# A three-helix minibinder against a Rhodobacterales transposase

The starting design was a 69-residue minibinder that lay against a mostly helical surface of its target, an IS116/IS110/IS902 transposase C-terminal domain-containing protein from Rhodobacterales. All structures and outcomes described here were computed, and remain plausible predictions untested by experiment.

Target sequence: MLQAAAEPVLRARTVLREEYTVLGNLVRDLARADPICKLMMTMSGVGTVVALTVRSAIDDPGRFRSSKDVGPWVGLTPRRNQSGEKDVVGSITKAGDVALRVALFQAATVMLSRGKNNWLTAWALRVAQRRGKKRATVALARRIGVVLHRMWVDETEFCYTRAASTGAKKV

Starting binder sequence: MSLDEFIEEMGRGDPNDPEDIARRQRAVHRFLREKHGIDVSDVPIPDLFTPEELRGFHQLLNLIRRFRQ

Modelled complex:
């Protein structure tokens, strides 16, 4: 009786994990077939899920006058709300796109831990020296979004040795 | 239940809205029963899928749905 009840549960878990794998492969295939996702995936830390997430969330790259505007839009802003009541910027950032923020944070984490050194990792290390690793990872995640949009607009691959012309804007 | 129906039911809606979560849980039970012949409708989905796993499923299927539509 206990064996009979447990066996269908184990089969269900196995089937669900297999289906998750199949769907992950489908996402991979969609990203590899898309020219914009392929450009994005030239950046360390950006795989199929991140690329598709960013591609789908932005949808139209012309929605931004400048790639610098992507950073505030993604809503990975420092803790401004803790400093006072006067700064309510959430409506502009559309802070509801949790999937995008998770994807960019994941990309930053992977770039720092497993990626080849590049100008973004060098920049993030300098931020970490001042503000700590956690805040540097968040800052890097925002900058990855800006750079991916620039690569999309310019139709260029990631350049490991040089910053794109997005580096001066403060957010 | 077809794969296209499963993609739609799992991918749409808010990842954190209780009504959407309940719909996804019912979709999982139906998918298991109809496609795989596994009837565990008396087993709560958290015992089959953690909340994190259910959100991951939703996330993948939302991406596929948005990209194909």
């Amino acid at each position: 009786m206990l064996q009979a009840a447990a066996e269908p549960v184990l089969r269900a878990r196995t089937v669900l994990r297999e289906e998750y794998t199949v769907l992950g492969n489908l996402v991979r295939d969609l990203a590899r077939a898309d020219p914009i996702c392929k450009l994005m995936m030239t950046m360390s830390g950006v795989g199929t899920v991140v690329a598709l997430t960013v591609r789908s969330a932005i949808d139209d790259p012309g929605r931004f006058r400048s790639s610098k505007d992507v950073g505030p839009w993604v809503g990975l802003t420092p803790r401004r709300n803790q400093s006072g009541e006067k700064d309510v910027v959430g409506s502009i950032t559309k802070a509801g796109d949790v999937a995008l923020r998770v994807a960019l944070f994941q990309a930053a984490t992977v770039m720092l831990s497993r990626g080849k050194n590049n100008w973004l990792t060098a920049w993030a290390l300098r931020v970490a020296q001042r503000r700590g690793k956690k805040r540097a990872t968040v800052a890097l995640a925002r900058r990855i979004g800006v750079v991916l949009h620039r690569m999309w607009v310019d139709e260029t691959e990631f350049c490991y040795t040089r910053a794109a012309s997005t580096g001066a804007k403060k957010v | 239940m077809s794969l296209d129906e499963f993609i739609e039911e799992m991918g749409r809606g808010d990842p954190n809205d209780p009504e959407d979560i309940a719909r996804r849980q019912r979709a999982v039970h139906r998918f298991l029963r109809e496609k795989h012949g596994i009837d565990v409708s008396d087993v709560p989905i958290p015992d089959l899928f953690t909340p994190e796993e259910l959100r991951g499923f939703h996330q993948l299927l939302n991406l596929i749905r948005r990209f194909r539509q």

The binder's second helix and the following loop covered the target from Pro8 to Glu19, with binder Leu32 nestled among target Ala12, Val15 and Leu16. The third helix continued along target Tyr20, Leu23 and Val27, then reached across to target Leu52 and Ser56. Each mutant was made from, and compared with, the best design so far, called the template. Mutations always refer to the binder.

## The third helix and the loop before it

Bearing phenylalanine in place of Leu61 and serine in place of Arg66, the binder was predicted to bind less strongly. Phenylalanine kept leucine's contact with target Leu23, but serine only grazed target Ser56, losing arginine's hydrogen bond to that backbone. That loss may have mattered, although the pairing left the cause open.

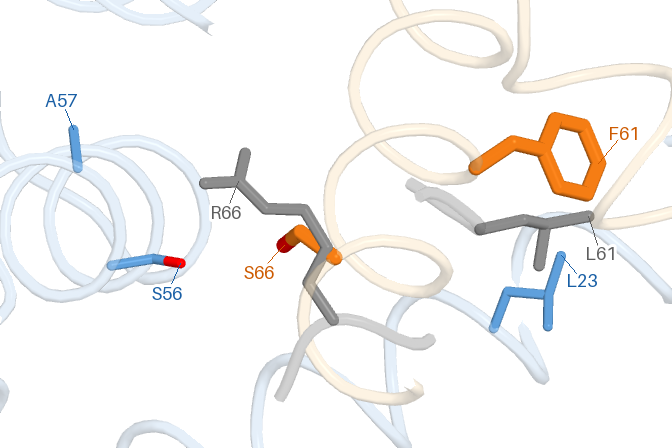
Serine in place of Arg66 and phenylalanine in place of Leu61, with old side chains gray, new ones orange, and target Leu23, Ser56 and Ala57 blue. These views use one predicted model apiece and draw its polar contacts as dashes; the text counts only contacts that most of the models share.

Given leucine in place of Ile38 and alanine in place of Leu48, the mutant was expected to roughly equal the template. Leucine covered target Arg11, Ala12 and Val15 just as its isomer had. Alanine gave up contact with target Val9, while a backbone hydrogen bond to target Arg13 appeared. As with every tie, the template was retained.

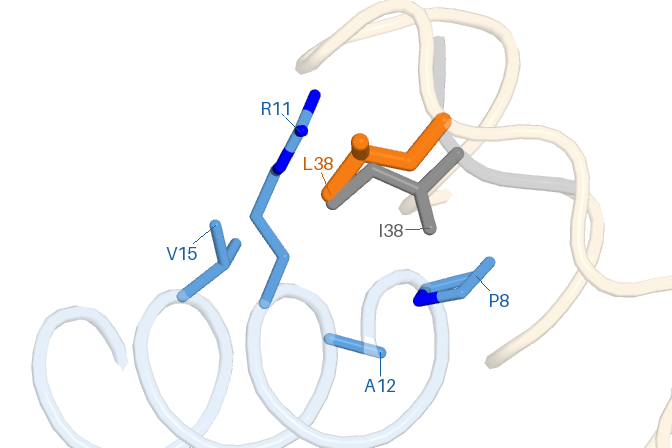
Leucine in place of Ile38, beside target Pro8, Arg11, Ala12 and Val15.

Proline in place of Leu60 made predicted binding weaker. Leucine had spanned target Tyr20, Leu23 and Val27, whereas proline reached only the tyrosine, and binder Val28 lost contact with target Leu16. Proline lacks the backbone amide hydrogen that helices rely on, so distortion may have compounded the lost packing.

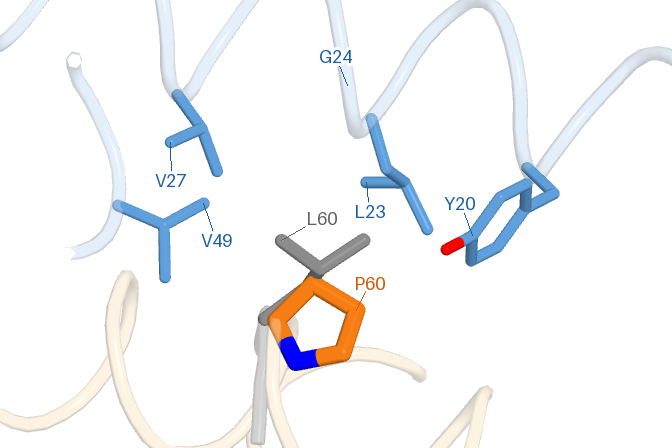
Proline in place of Leu60, facing target Tyr20, Leu23 and Val27.

## Along the target helix from Val9 to Val27

With asparagine in place of Phe31 and methionine in place of Val43, the binder bound with about the same modelled strength. Asparagine hydrogen-bonded to target Glu19, against which the ring had rested, and methionine preserved valine's contact with target Val9. Both positions appeared accommodating.

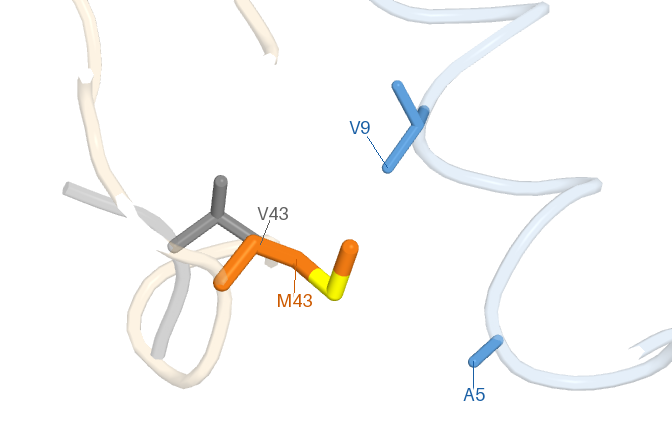
Methionine in place of Val43, near target Ala5 and Val9.

Given lysine in place of Leu32 and glutamine in place of Arg68, the mutant was expected to fall far short of the template. It could not be placed reliably on the target, so its contacts were unknown. Arg68 had made no consistent contact, whereas Leu32 had occupied a nonpolar patch, making the cost of burying lysine's charge the likelier explanation.

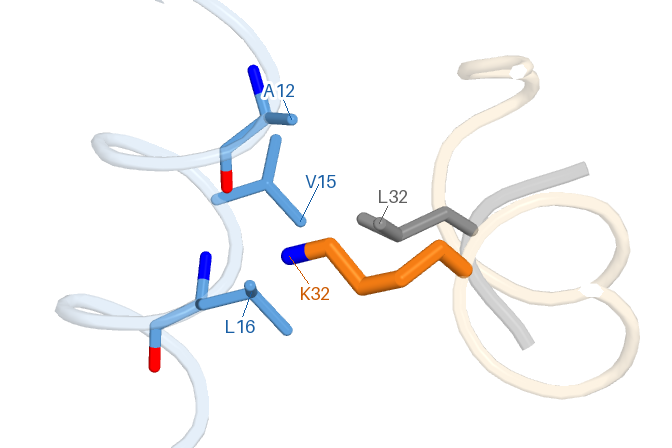
Lysine in place of Leu32, overlaid on the template's pose beside target Ala12, Val15 and Leu16.

In the prediction, lysine in place of Leu60 made little difference to binding. Lysine retained the contacts with target Tyr20, Leu23 and Val27, added target Gly24, and hydrogen-bonded to the tyrosine. Unlike proline, it suits a helix, and its long hydrocarbon stem could plausibly stand in for leucine.

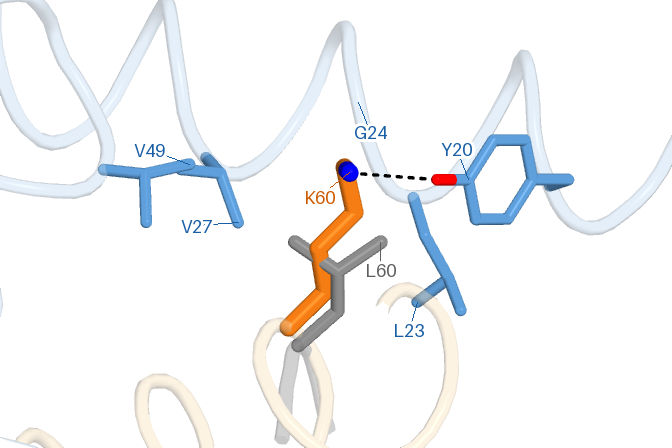
Lysine in place of Leu60, facing target Tyr20, Leu23, Gly24 and Val27.

Carrying glycine in place of Leu32, the binder was predicted to bind far less strongly. Again no dependable bound arrangement emerged. Glycine removed the side chain that had covered target Ala12, Val15 and Leu16, and may also have loosened the helix. Changing this position alone was enough for a large loss.

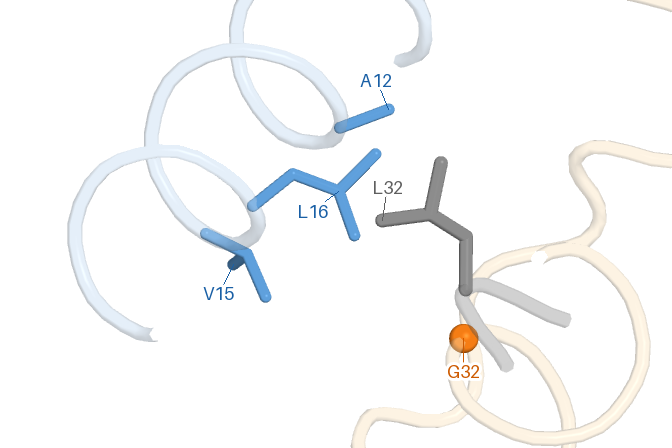
Glycine in place of Leu32, opposite target Ala12, Val15 and Leu16.

With histidine in place of Phe57 and lysine in place of Arg66, the mutant was expected to bind about as well as the template. Histidine stayed against target Tyr20 but exchanged packing with target Leu16 and Leu23 for a hydrogen bond to the Leu16 backbone. Lysine merely brushed target Ser56 and Asp97, so arginine's hydrogen bond seemed dispensable in this combination.

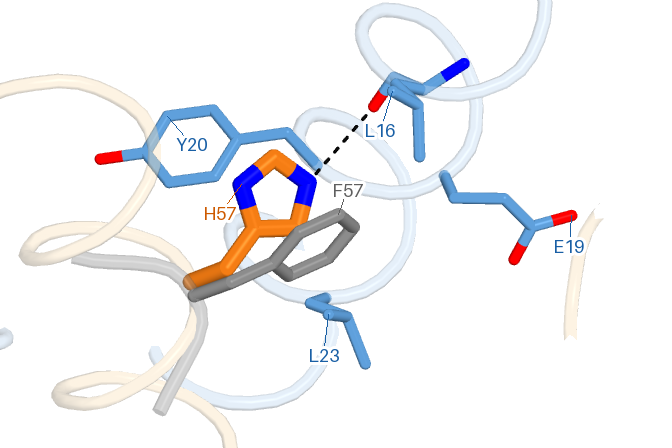
Histidine in place of Phe57, among target Leu16, Glu19, Tyr20 and Leu23.

## Around target Val49, Leu52 and Ser56

Leucine in place of Phe49 together with methionine in place of Phe67 made predicted binding stronger. Leucine kept the contact with target Leu16. Methionine held only target Leu52, where the ring had also met target Leu30, Asp34 and Arg55. Elsewhere, binder Pro15 reached target Val98, and binder Gln59 and Leu63 reached target Val49, although the same contacts had appeared without benefit in the Lys60 mutant. More flexible side chains may have fitted better than the rings, but neither mutation could be credited alone. This mutant became the template.

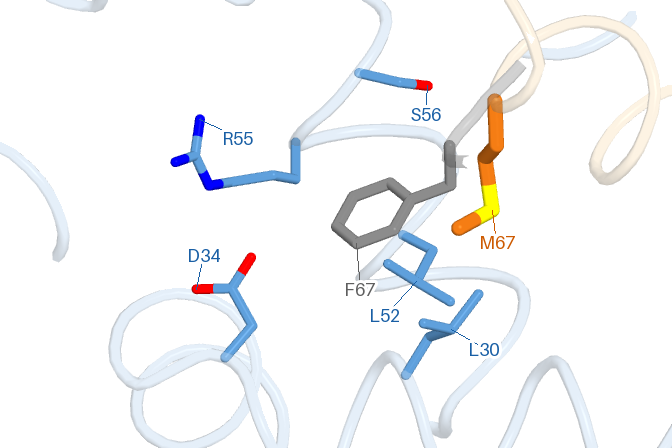
Methionine in place of Phe67, near target Leu30, Asp34, Leu52 and Arg55.

Bearing isoleucine in place of Phe57 and arginine in place of Leu63, the binder was computed to bind much less strongly. Isoleucine kept target Tyr20 but lost target Leu16. Leu63 had lain against target Val27, Val49 and Leu52, all of which arginine abandoned, only skimming target Ser56. A bulky charged group probably suited that nonpolar patch poorly, though either mutation could have contributed.

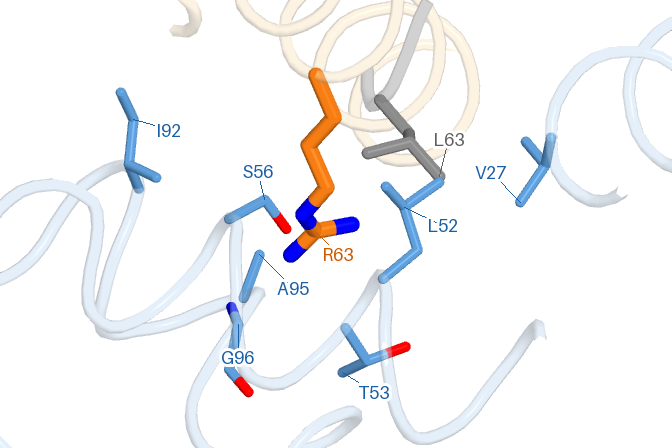
Arginine in place of Leu63, near target Val27, Leu52, Thr53 and Ser56.

Given threonine in place of Leu63, the mutant was expected to surpass the template. Threonine retained target Leu52 while giving up target Val27 and Val49, so the contacts did not explain the gain. One possibility was that a smaller side chain let the helix seat more comfortably. Thr63 joined Leu49 and Met67 in the template.

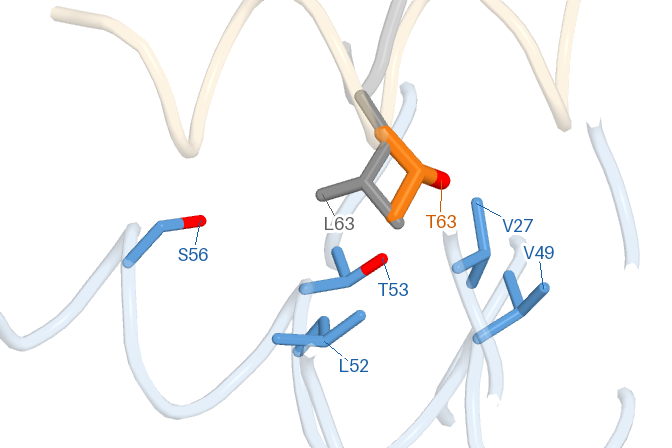
Threonine in place of Leu63, near target Val27, Val49 and Leu52.

Histidine in place of Gln59 weakened modelled binding. Glutamine, on the third helix, had touched target Val49 and hydrogen-bonded to target Gln106, whereas histidine did neither and leaned on target Ala99. Its rigid ring probably could not reproduce the reach and geometry of the flexible amide side chain.

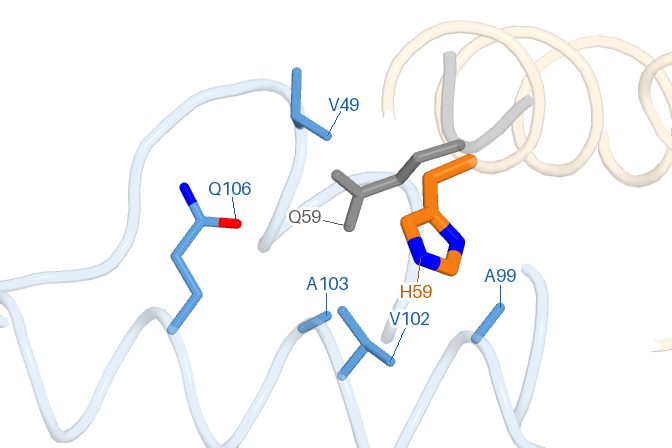
Histidine in place of Gln59, among target Val49, Ala99 and Gln106.

Carrying both histidine in place of Gln59 and lysine in place of Arg66, the binder was predicted to bind less strongly. Histidine again shifted to target Ala99. In this template, Arg66 hydrogen-bonded to target Ser56 and formed a salt bridge with target Asp97, while lysine simply rested against the serine. Since histidine had been unfavorable alone, the result established no separate cost for lysine.

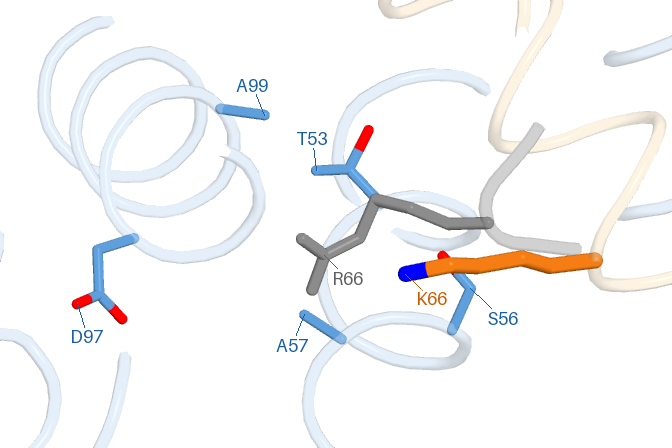
Lysine in place of Arg66, beside target Ser56 and Asp97.

## The face formed by target Leu16, Glu19 and Leu23

With isoleucine in place of Val28, the mutant was expected to roughly match the template. Both side chains reached from the second helix to target Leu16, and the extra carbon found no new partner.

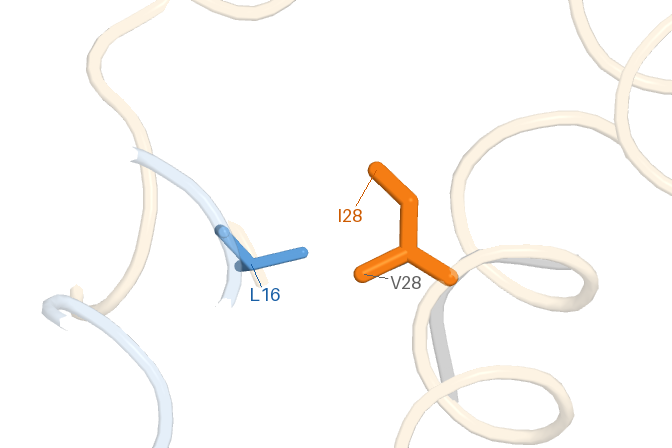
Isoleucine in place of Val28, against target Leu16.

Tyrosine in place of Leu3 left predicted binding essentially unchanged. This first-helix leucine had scarcely reached target Glu19 and Leu23, whereas tyrosine lay against the glutamate and hydrogen-bonded to it. Hydrogen bonds at an interface's edge compete with water, which may explain why this one added little.

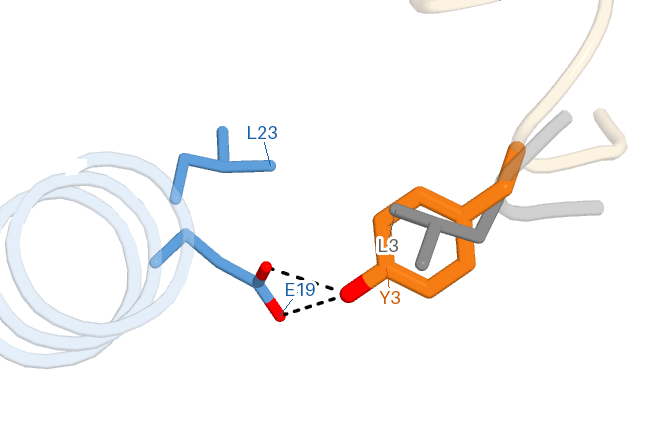
Tyrosine in place of Leu3, near target Glu19 and Leu23.

Bearing methionine in place of both Leu60 and Arg66, the binder was computed to bind less strongly. Met60 covered the same target residues as leucine, namely Tyr20, Leu23, Gly24 and Val27. Met66 touched target Ser56 but could supply neither the hydrogen bond nor the salt bridge, and binder Phe57 lost target Leu16. The missing polar contacts were a plausible cause, though the mutations were not separated.

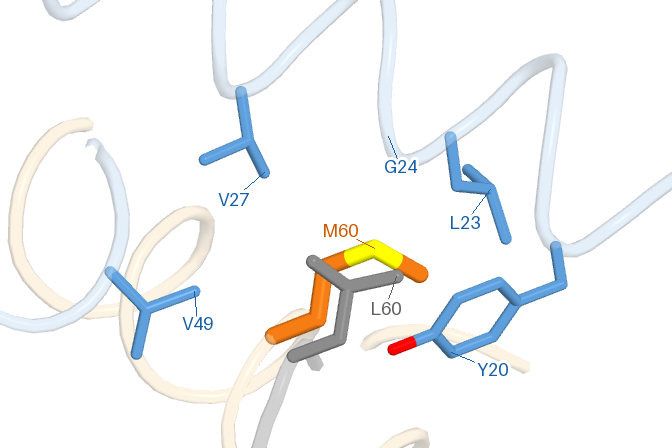
Methionine in place of Leu60, facing target Tyr20, Leu23, Gly24 and Val27.

## Near target Glu19, Asp97 and Val98

Given arginine in place of His36 and tyrosine in place of Arg66, the mutant was expected to bind far more weakly than the template. On the second helix, Arg36 kept target Val15 and replaced histidine's hydrogen bond to target Glu19 with salt bridges to target Glu18 and Glu19. Tyr66 rested on target Ser56 and hydrogen-bonded to target Asp59, forfeiting arginine's polar contacts. That exchange may have been costly, but the contacts did not readily explain so large a drop.

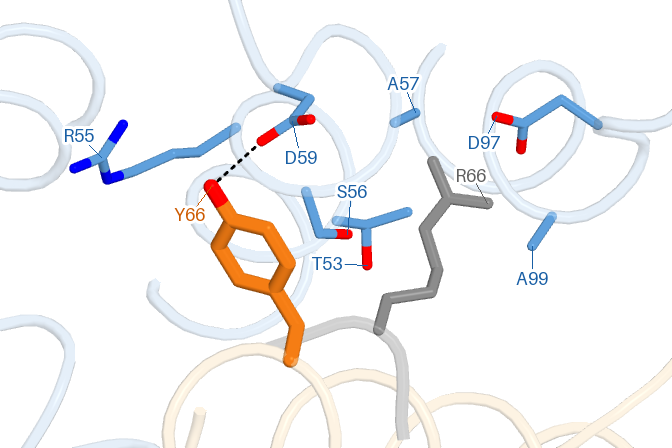
Tyrosine in place of Arg66, near target Ser56, Asp59 and Asp97.

In the prediction, glutamate in place of Pro15 made binding weaker. This loop proline had sat against target Val98, whereas glutamate made only glancing contact with target Val102, and binder Gln59 lost target Val49. A compact, nonpolar ring probably suited this spot better than a charge, and may have steadied the loop.

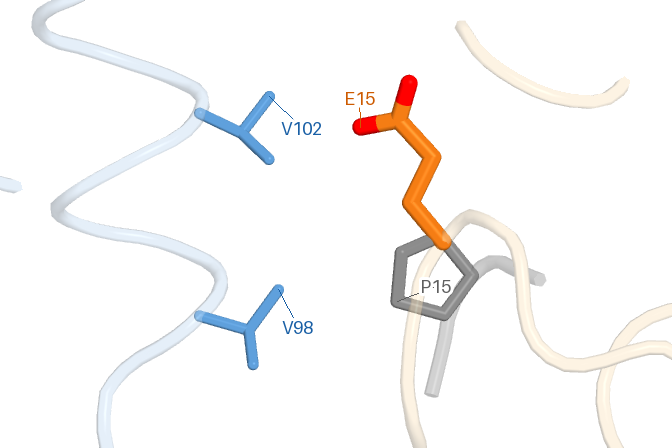
Glutamate in place of Pro15, near target Val98 and Val102.

With isoleucine in place of Phe31, the binder kept about the same predicted affinity. Isoleucine lost the ring's contact with target Glu19, but binder Lys35 formed a salt bridge with that glutamate and binder His36 settled against it, perhaps compensating. As with asparagine earlier, the ring appeared unnecessary.

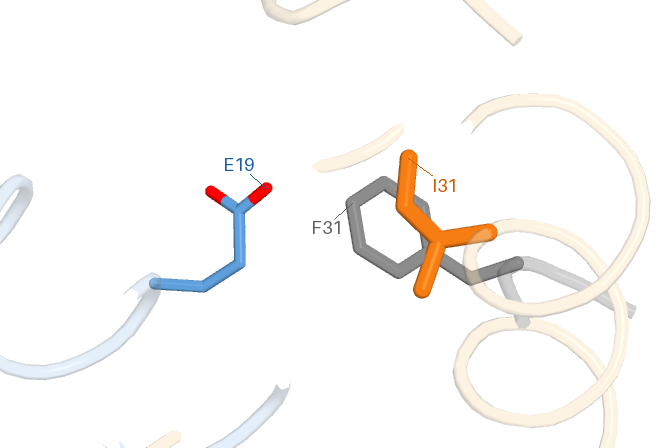
Isoleucine in place of Phe31, beside target Glu19.

## The interface as a whole

The best design overall carried leucine in place of Phe49, threonine in place of Leu63 and methionine in place of Phe67. It was predicted to bind far better than the starting design, with a confidently modelled interface.

Final binder sequence: MSLDEFIEEMGRGDPNDPEDIARRQRAVHRFLREKHGIDVSDVPIPDLLTPEELRGFHQLLNTIRRMRQ

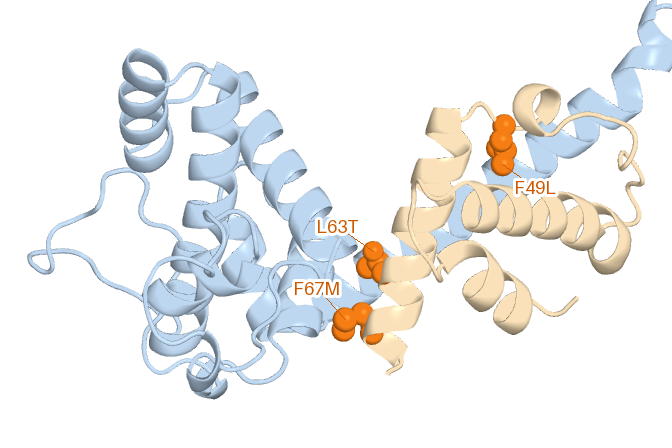
The final complex, with the target pale blue, the binder pale orange and side chains differing from the start as orange spheres.

The predictions favored a nonpolar strip along the target helix, anchored by binder Leu32 against target Ala12, Val15 and Leu16. Binder position 60 needed a helix-compatible side chain with enough hydrocarbon to span target Tyr20, Leu23 and Val27, which leucine or lysine supplied. Near target Leu52, small threonine was preferred at binder position 63, while leucine at 49 and methionine at 67 jointly outperformed two phenylalanines.

Around that strip, the predictions favored keeping binder Pro15 against target Val98 and binder Gln59 within hydrogen-bonding reach of target Gln106. Binder Arg66 seemed the safest partner for target Ser56 and Asp97, although it was never changed alone and lysine was tolerated in one pairing. Binder positions 3, 28, 31, 38, 43 and 48 accepted the replacements tried without benefit. The clearest binder choices to avoid were glycine at 32, proline at 60, histidine at 59 and glutamate at 15, along with, on the evidence of paired mutations, positive charges facing the nonpolar patches at 32 and 63.